Scientist: The only cysteine in the bacterial protein F102 sits in a helix, at a site rich in leucines, lysines and asparagines. Against that site we have a 66-residue minibinder.

The target sequence is: MMRDMDLIRLIVLKVDQNDPNGPIEGYTKDEIKYNCMQAIEMGLLKGKVLKDSRRSTPVPANVLLEDLTPAGHDFIDGIQSESNWHKVKDYLLAGGKQITIETIKAAIRALFGAS

The starting binder is: SREERRMAALRGMLRIARENFGVKVEAAEELEGLSEDELMRRVQKYFILDLDDIETTYEALMAAAQ

Backbone model:
């Protein structure tokens, strides 16, 4: 399945707001489940990926989201607003960079100051 | 009884959260008085819930908890 960094951002923000499974418009349940799993595997969230062993599918049966990791907190720092997220994406696109955890962190430092 | 099956599924999901994943969830006795909406909100603290197919969500969770 396709990893979606826009959705991963929304998922991590929802966990930070203590509303991990609140509604996310514009995405299917499968997209949300897959990207929750991706957020855990990327080290942004703590949680459990629940797989139905009866089925062969890249989409998990469900995901239990527990909390942000330190990397998860660093990830959303500076991109909580839609405006800042848009600026980060525009910055990376203009530089010919892929949108990854590392390039997002670098963009945040470049756009919004040193940490 | 569709309603009874939906309610049983919701309680089952909370049991899975408590027993299989160690999450702090009310005991079965404390859940008995809750409405469907109250149960759904508690489930959504832990799991992605398909409100149009609560029973299928529960069946998949049971299979995953094996």
């Amino acid at each position: 399945m396709m990893r979606d960094m826009d959705l991963i951002r929304l998922i991590v923000l929802k966990v930070d707001q203590n509303d991990p499974n609140g509604p996310i418009e514009g995405y299917t349940k499968d997209e949300i489940k897959y990207n929750c799993m991706q957020a855990i595997e990327m080290g942004l969230l703590k949680g459990k990926v629940l797989k139905d062993s009866r089925r062969s599918t890249p989409v998990p049966a469900n995901v239990l989201l527990e909390d942000l990791t330190p990397a998860g907190h660093d990830f959303i720092d500076g991109i909580q607003s839609e405006s800042n997220w848009h600026k980060v994406k525009d910055y990376l696109l203009a530089g010919g960079k892929q949108i990854t955890i590392e390039t997002i962190k670098a963009a945040i430092r470049a756009l919004f100051g040193a940490s | 009884s569709r309603e009874e099956r939906r309610m049983a599924a919701l309680r089952g999901m909370l049991r899975i959260a408590r027993e299989n994943f160690g999450v702090k969830v009310e005991a079965a006795e404390e859940l008995e008085g809750l409405s469907e909406d109250e149960l759904m909100r508690r489930v959504q603290k832990y799991f992605i819930l398909d409100l149009d197919d609560i029973e299928t969500t529960y069946e998949a969770l049971m299979a995953a908890a094996q």

How far can we trust what follows?

Colleague: The structures and the effects on binding are all computed rather than measured, so they may be mistaken. Each mutant is compared with the running best, initially the starting binder.

Scientist: What does L61Y do, in the binder's third helix?

Colleague: It is predicted to diminish binding greatly. The leucine rests against target N62, but the tyrosine mutant cannot be placed reliably. The ring may be too bulky, though that is a guess.

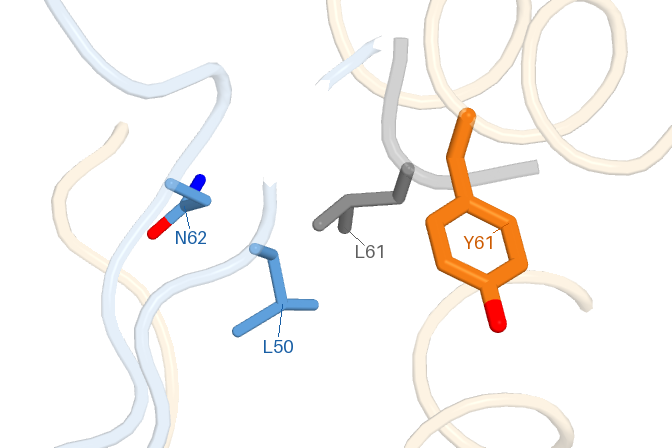
L61Y overlaid on the earlier pose near target L50 and N62, with the old side chain gray, the new one orange and target residues blue. In every panel, a dashed line is a polar contact in that particular model; the text follows the consensus of the predictions, so the two can differ.

Scientist: And I48T, in the loop after the binder's second helix?

Colleague: That is predicted to diminish binding. Like isoleucine, threonine touches target K33 and makes a backbone hydrogen bond to N62, and it also meets I32. Since the contacts survive, I suspect a smaller, more polar side chain buries less favorably against the target's helix.

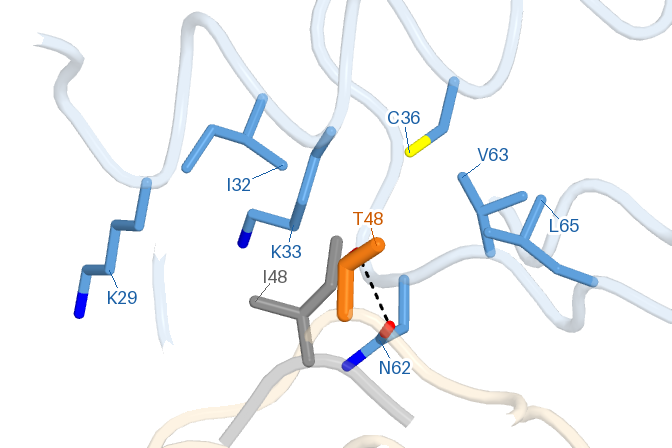
I48T with target K29, I32, K33, C36 and N62.

Scientist: What about glutamate at binder position 61, L61E?

Colleague: Predicted binding is sharply diminished. No trustworthy pose emerges to compare with the leucine's contact with target N62. Burying a charge in place of a hydrocarbon could be costly.

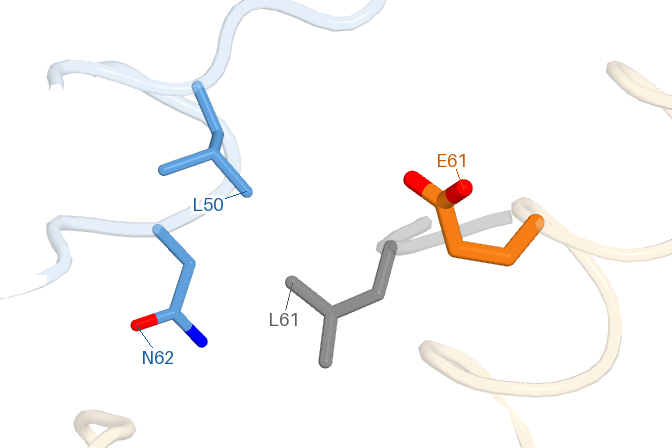
L61E overlaid on the earlier pose, beside target L50 and N62.

Scientist: How does A64E fare, further along that helix?

Colleague: It is predicted to boost binding, and becomes the running best. Alanine touches target L50 and K51, while glutamate keeps only L50. A negative charge may suit this lysine-rich neighborhood, but no salt bridge appears, so the contacts leave the gain unexplained.

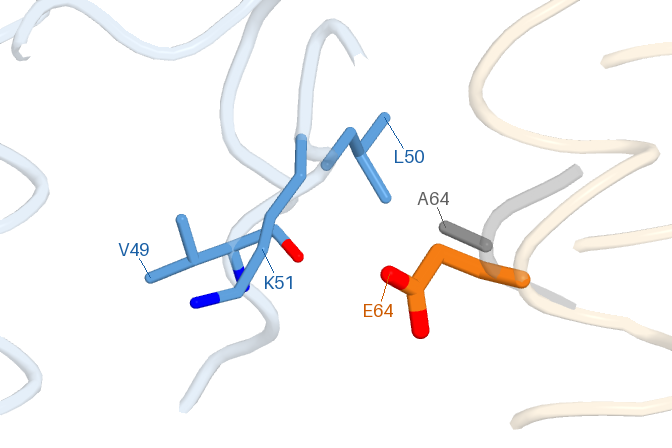
A64E with target V49, L50 and K51, the old binder overlaid on the new pose.

Scientist: What happens with F21L, in the binder's first helix?

Colleague: The replacement is predicted to diminish binding substantially. Phenylalanine spans target K48 and L64, whereas leucine reaches only L64. Binder Q44 and F47 also lose their backbone hydrogen bonds to target N21, despite new contacts elsewhere. The broad ring may help seat the whole binder.

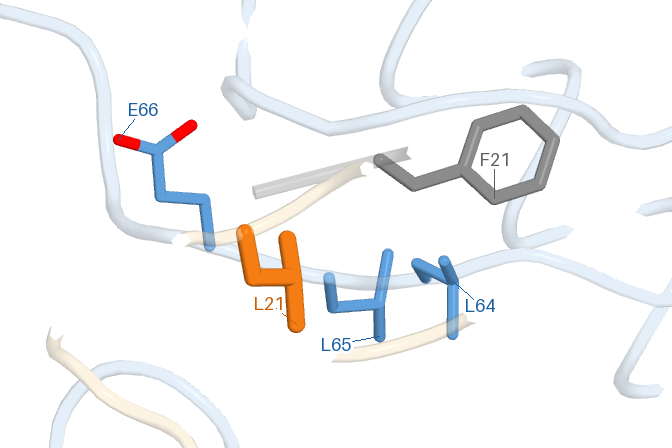
F21L with target L64, L65 and E66, the old binder overlaid on the new pose.

Scientist: Suppose we reverse the binder's new charge with E64K?

Colleague: Binding is predicted to be greatly diminished. Glutamate lies against target L50, while the lysine mutant's placement is too uncertain to interpret. Repulsion from target K51 would fit the order of glutamate, then alanine, then lysine, but remains an inference.

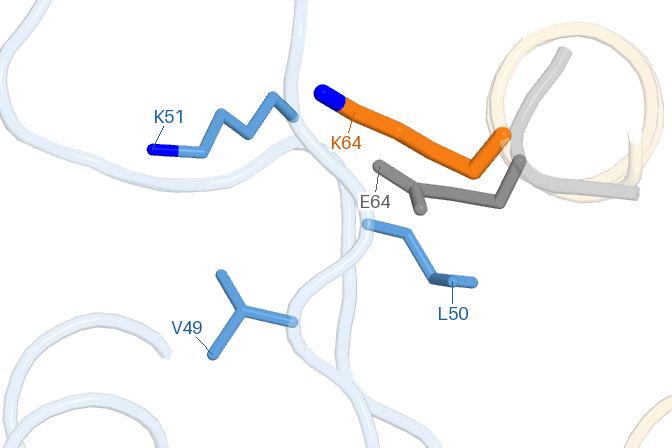
E64K overlaid on the earlier pose, near target V49, L50 and K51.

Scientist: What about D53E, in the loop before the binder's third helix?

Colleague: It is predicted to diminish binding steeply. Aspartate forms a salt bridge with target K29, and with glutamate there is no dependable model of the complex. The charge is the same, so side-chain length may matter.

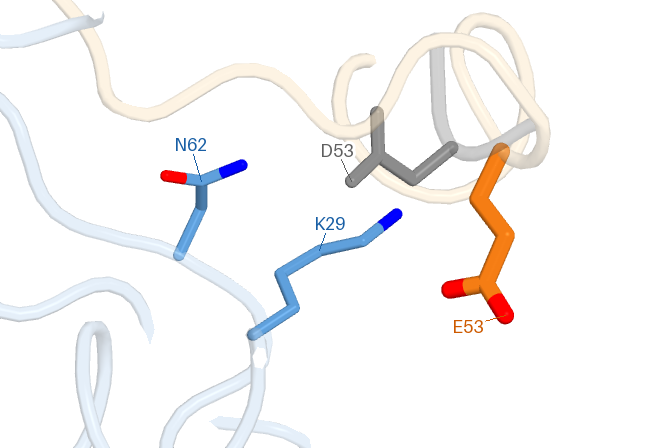
D53E overlaid on the earlier pose, with target K29 and N62.

Scientist: And F47L, at the start of that binder loop?

Colleague: Predicted binding is diminished. Phenylalanine covers target L50 and L64, and its backbone hydrogen-bonds to N21. Leucine keeps L64 and touches N62, but gives up L50 and that bond. Binder Y46 also loses target L64, and binder I48 loses P20. The ring probably bridges the target's leucines better.

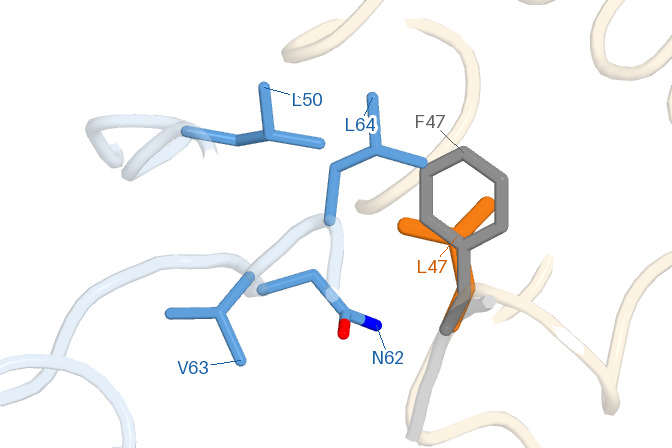
F47L with target L50, N62, V63 and L64.

Scientist: What comes of L49I, in the same loop?

Colleague: This one is predicted to boost binding, and joins A64E in the running best. Both residues make the same backbone hydrogen bond to target N21, so the contacts offer no explanation. Isoleucine branches close to the backbone and might steady the loop.

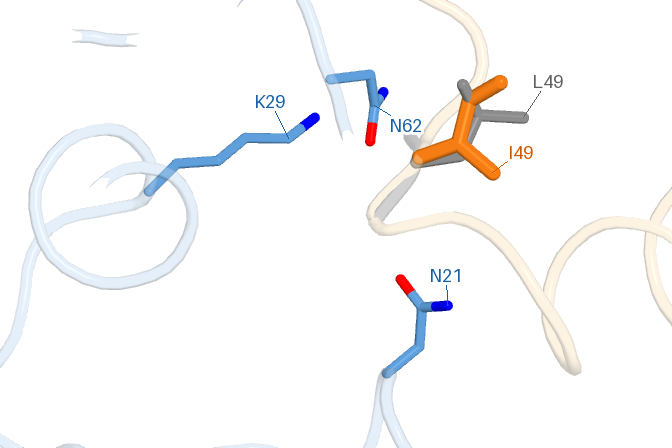
L49I with target N21, K29 and N62.

Scientist: With that isoleucine in the binder, how does D53E fare?

Colleague: Again it is predicted to diminish binding greatly. This time there is a pose to read: the salt bridge moves from target K29 to K33. Apparently a neighboring lysine is no substitute, and aspartate's shorter reach fits this loop better.

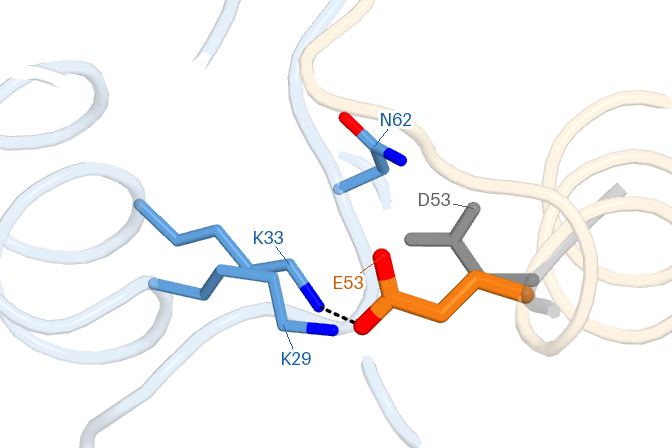
D53E with target K29, K33 and N62.

Scientist: What does the binder replacement I48Y do?

Colleague: It is predicted to diminish binding by a wide margin. In the running best, isoleucine nestles among target P20, K29, K33, C36 and L65. Tyrosine keeps K33 and the backbone hydrogen bond to N62, but trades the rest for N21 and I32. Taken with threonine, this suggests a pocket suited to a compact, nonpolar side chain.

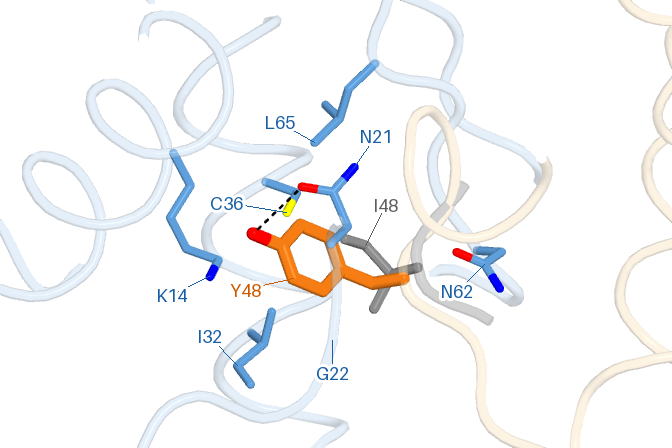
I48Y with target N21, I32, C36, N62 and L65.

Scientist: And L61I, back in the binder's third helix?

Colleague: Binding is predicted to be strongly diminished. Leucine now leans on target L50, and isoleucine touches both L50 and N62. Other contacts rearrange: binder F21 gains target L50 as binder F47 loses it, and binder I48 leaves P20 and L65. With tyrosine and glutamate also disfavored, leucine's particular shape seems important.

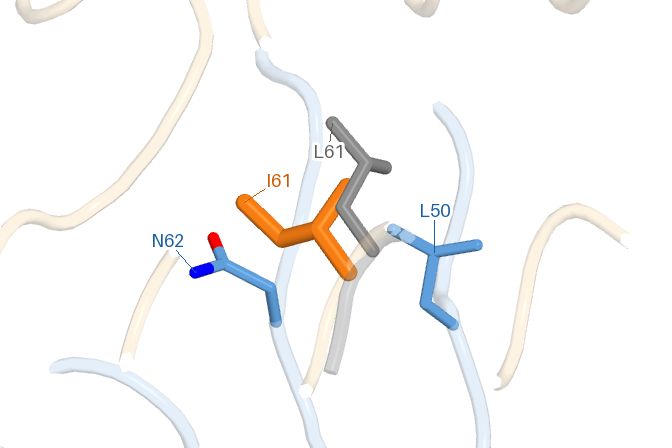
L61I with target L50 and N62, the old binder overlaid on the new pose.

Scientist: How about F21Q in the binder?

Colleague: The prediction is greatly diminished binding. Glutamine keeps target L64, reaches E66 and hydrogen-bonds to the backbone of L65, but loses K48. The binder shifts, and its V23 and Y46 come off target L64. As with leucine here, losing the ring seems to unsettle the surrounding interface.

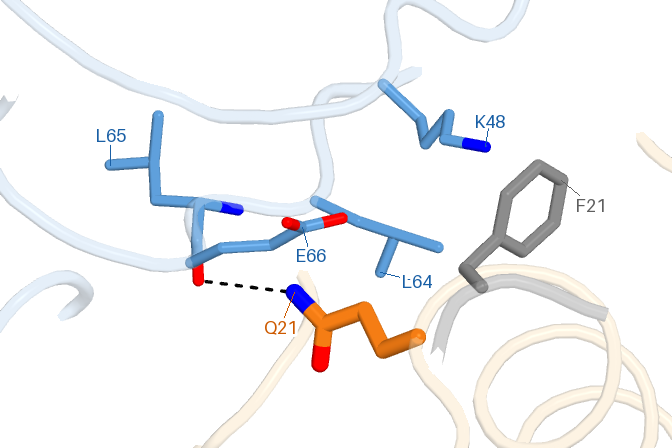
F21Q with target K48, L64, L65 and E66.

Scientist: What about K45Q, in the binder's second helix?

Colleague: Predicted binding is essentially unchanged, so the running best keeps its lysine. That lysine only grazes target N18, P20 and L65, and glutamine brushes P20 and L65. Such light contact may explain the tolerance.

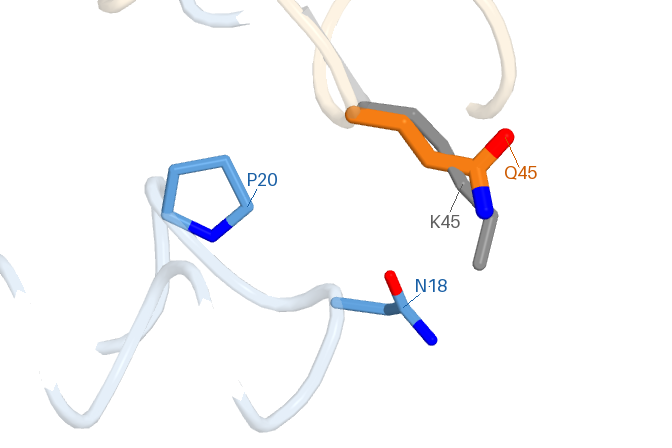
K45Q with target N18 and P20.

Scientist: And its neighbor in the binder, Y46R?

Colleague: It is predicted to boost binding, and is carried forward with A64E and L49I. Arginine gives up tyrosine's contact with target L64, keeps the hydrogen bond between its backbone and that of L65, and adds one to the backbone of E66. Meanwhile binder A17 meets target L64, binder V23 meets E66, and binder K45 settles against N18. The new bond and these neighboring contacts plausibly outweigh the lost ring.

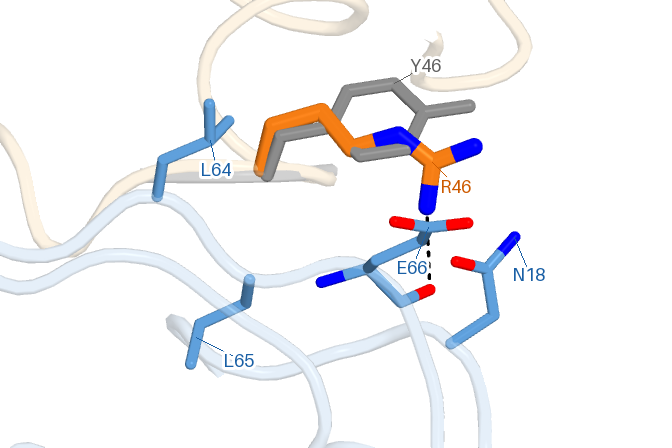
Y46R with target N18, L64, L65 and E66.

Scientist: What does T57S do, in the binder's third helix?

Colleague: It is predicted to diminish binding markedly. Threonine presses against target N62 and hydrogen-bonds to it, while serine hardly reaches it. Some contacts form elsewhere, but binder K45 and R46 lose their bonds to the backbone of target N18 and E66. Threonine's methyl group may hold the hydroxyl in position.

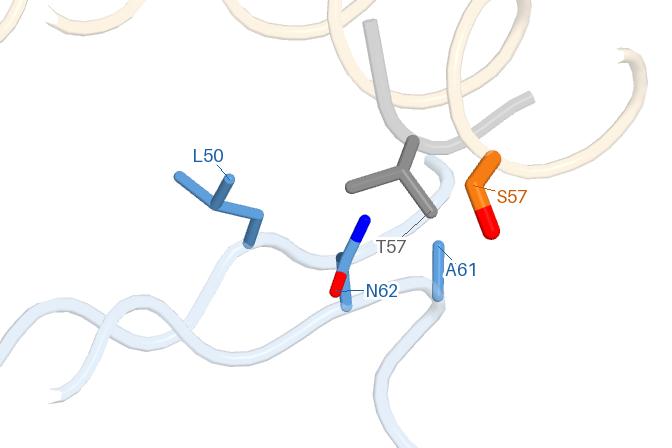
T57S with target L50, A61 and N62.

Scientist: And K45S in the binder?

Colleague: That is predicted to diminish binding heavily. With R46 present, the lysine lies against target N18 and hydrogen-bonds to its backbone. Serine only skims N18, P20 and L65, and is probably too short. Glutamine's tolerance is no contradiction: it is longer, and replaces the lysine in a design lacking that bond.

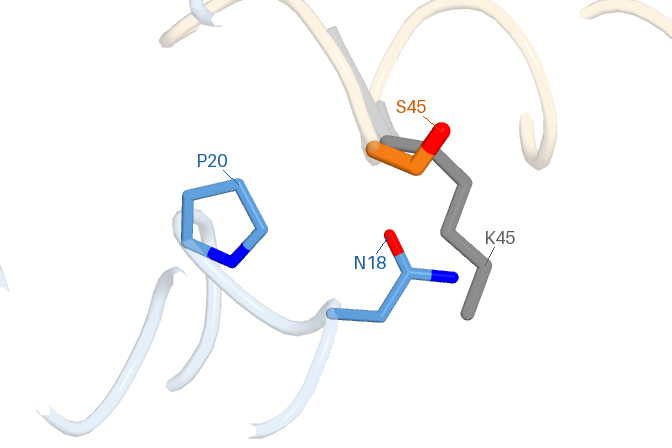
K45S with target N18 and P20.

Scientist: Which design comes out best overall?

Colleague: The one carrying Y46R, L49I and A64E. Its interface is modelled with confidence, and it is predicted to bind far better than the starting binder.

Its sequence is: SREERRMAALRGMLRIARENFGVKVEAAEELEGLSEDELMRRVQKRFIIDLDDIETTYEALMAEAQ

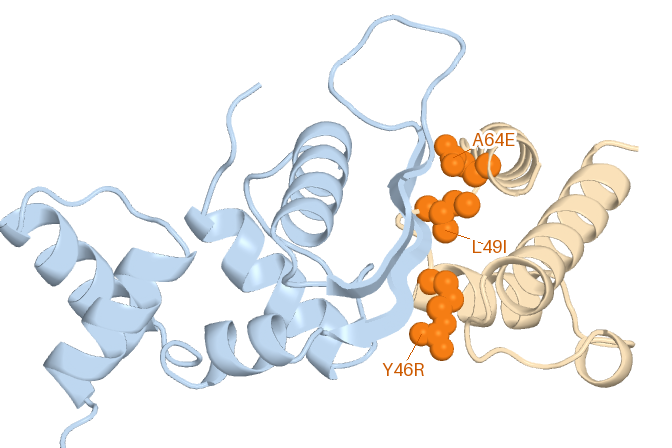
The final complex, with the target pale blue, the binder pale orange and side chains that differ from the start as orange spheres.

Scientist: So what does this target want from a binder?

Colleague: The predictions favor well-fitted nonpolar side chains over the target's strands: binder F21 across K48 and L64, binder F47 across L50 and L64, and binder L61 against L50. Binder I48 fills the pocket by target C36, where both threonine and tyrosine are disfavored.

Around that core, they favor precise polar contacts. The backbone of binder Q44, F47 and I49 bonds to target N21, with isoleucine preferred over leucine at 49. Binder T57 holds target N62, and the short acid at binder 53 pairs with target K29. The long side chains of binder K45 and R46 suit the target's backbone at N18 and E66, and glutamate suits binder 64, beside target L50.

They argue against removing either phenylalanine ring, putting lysine at binder 64, or shortening binder 45 to serine. Even the seemingly conservative L61I, D53E and T57S carry large predicted losses, so here a side chain needs the shape and reach that fit its site as well as suitable chemistry.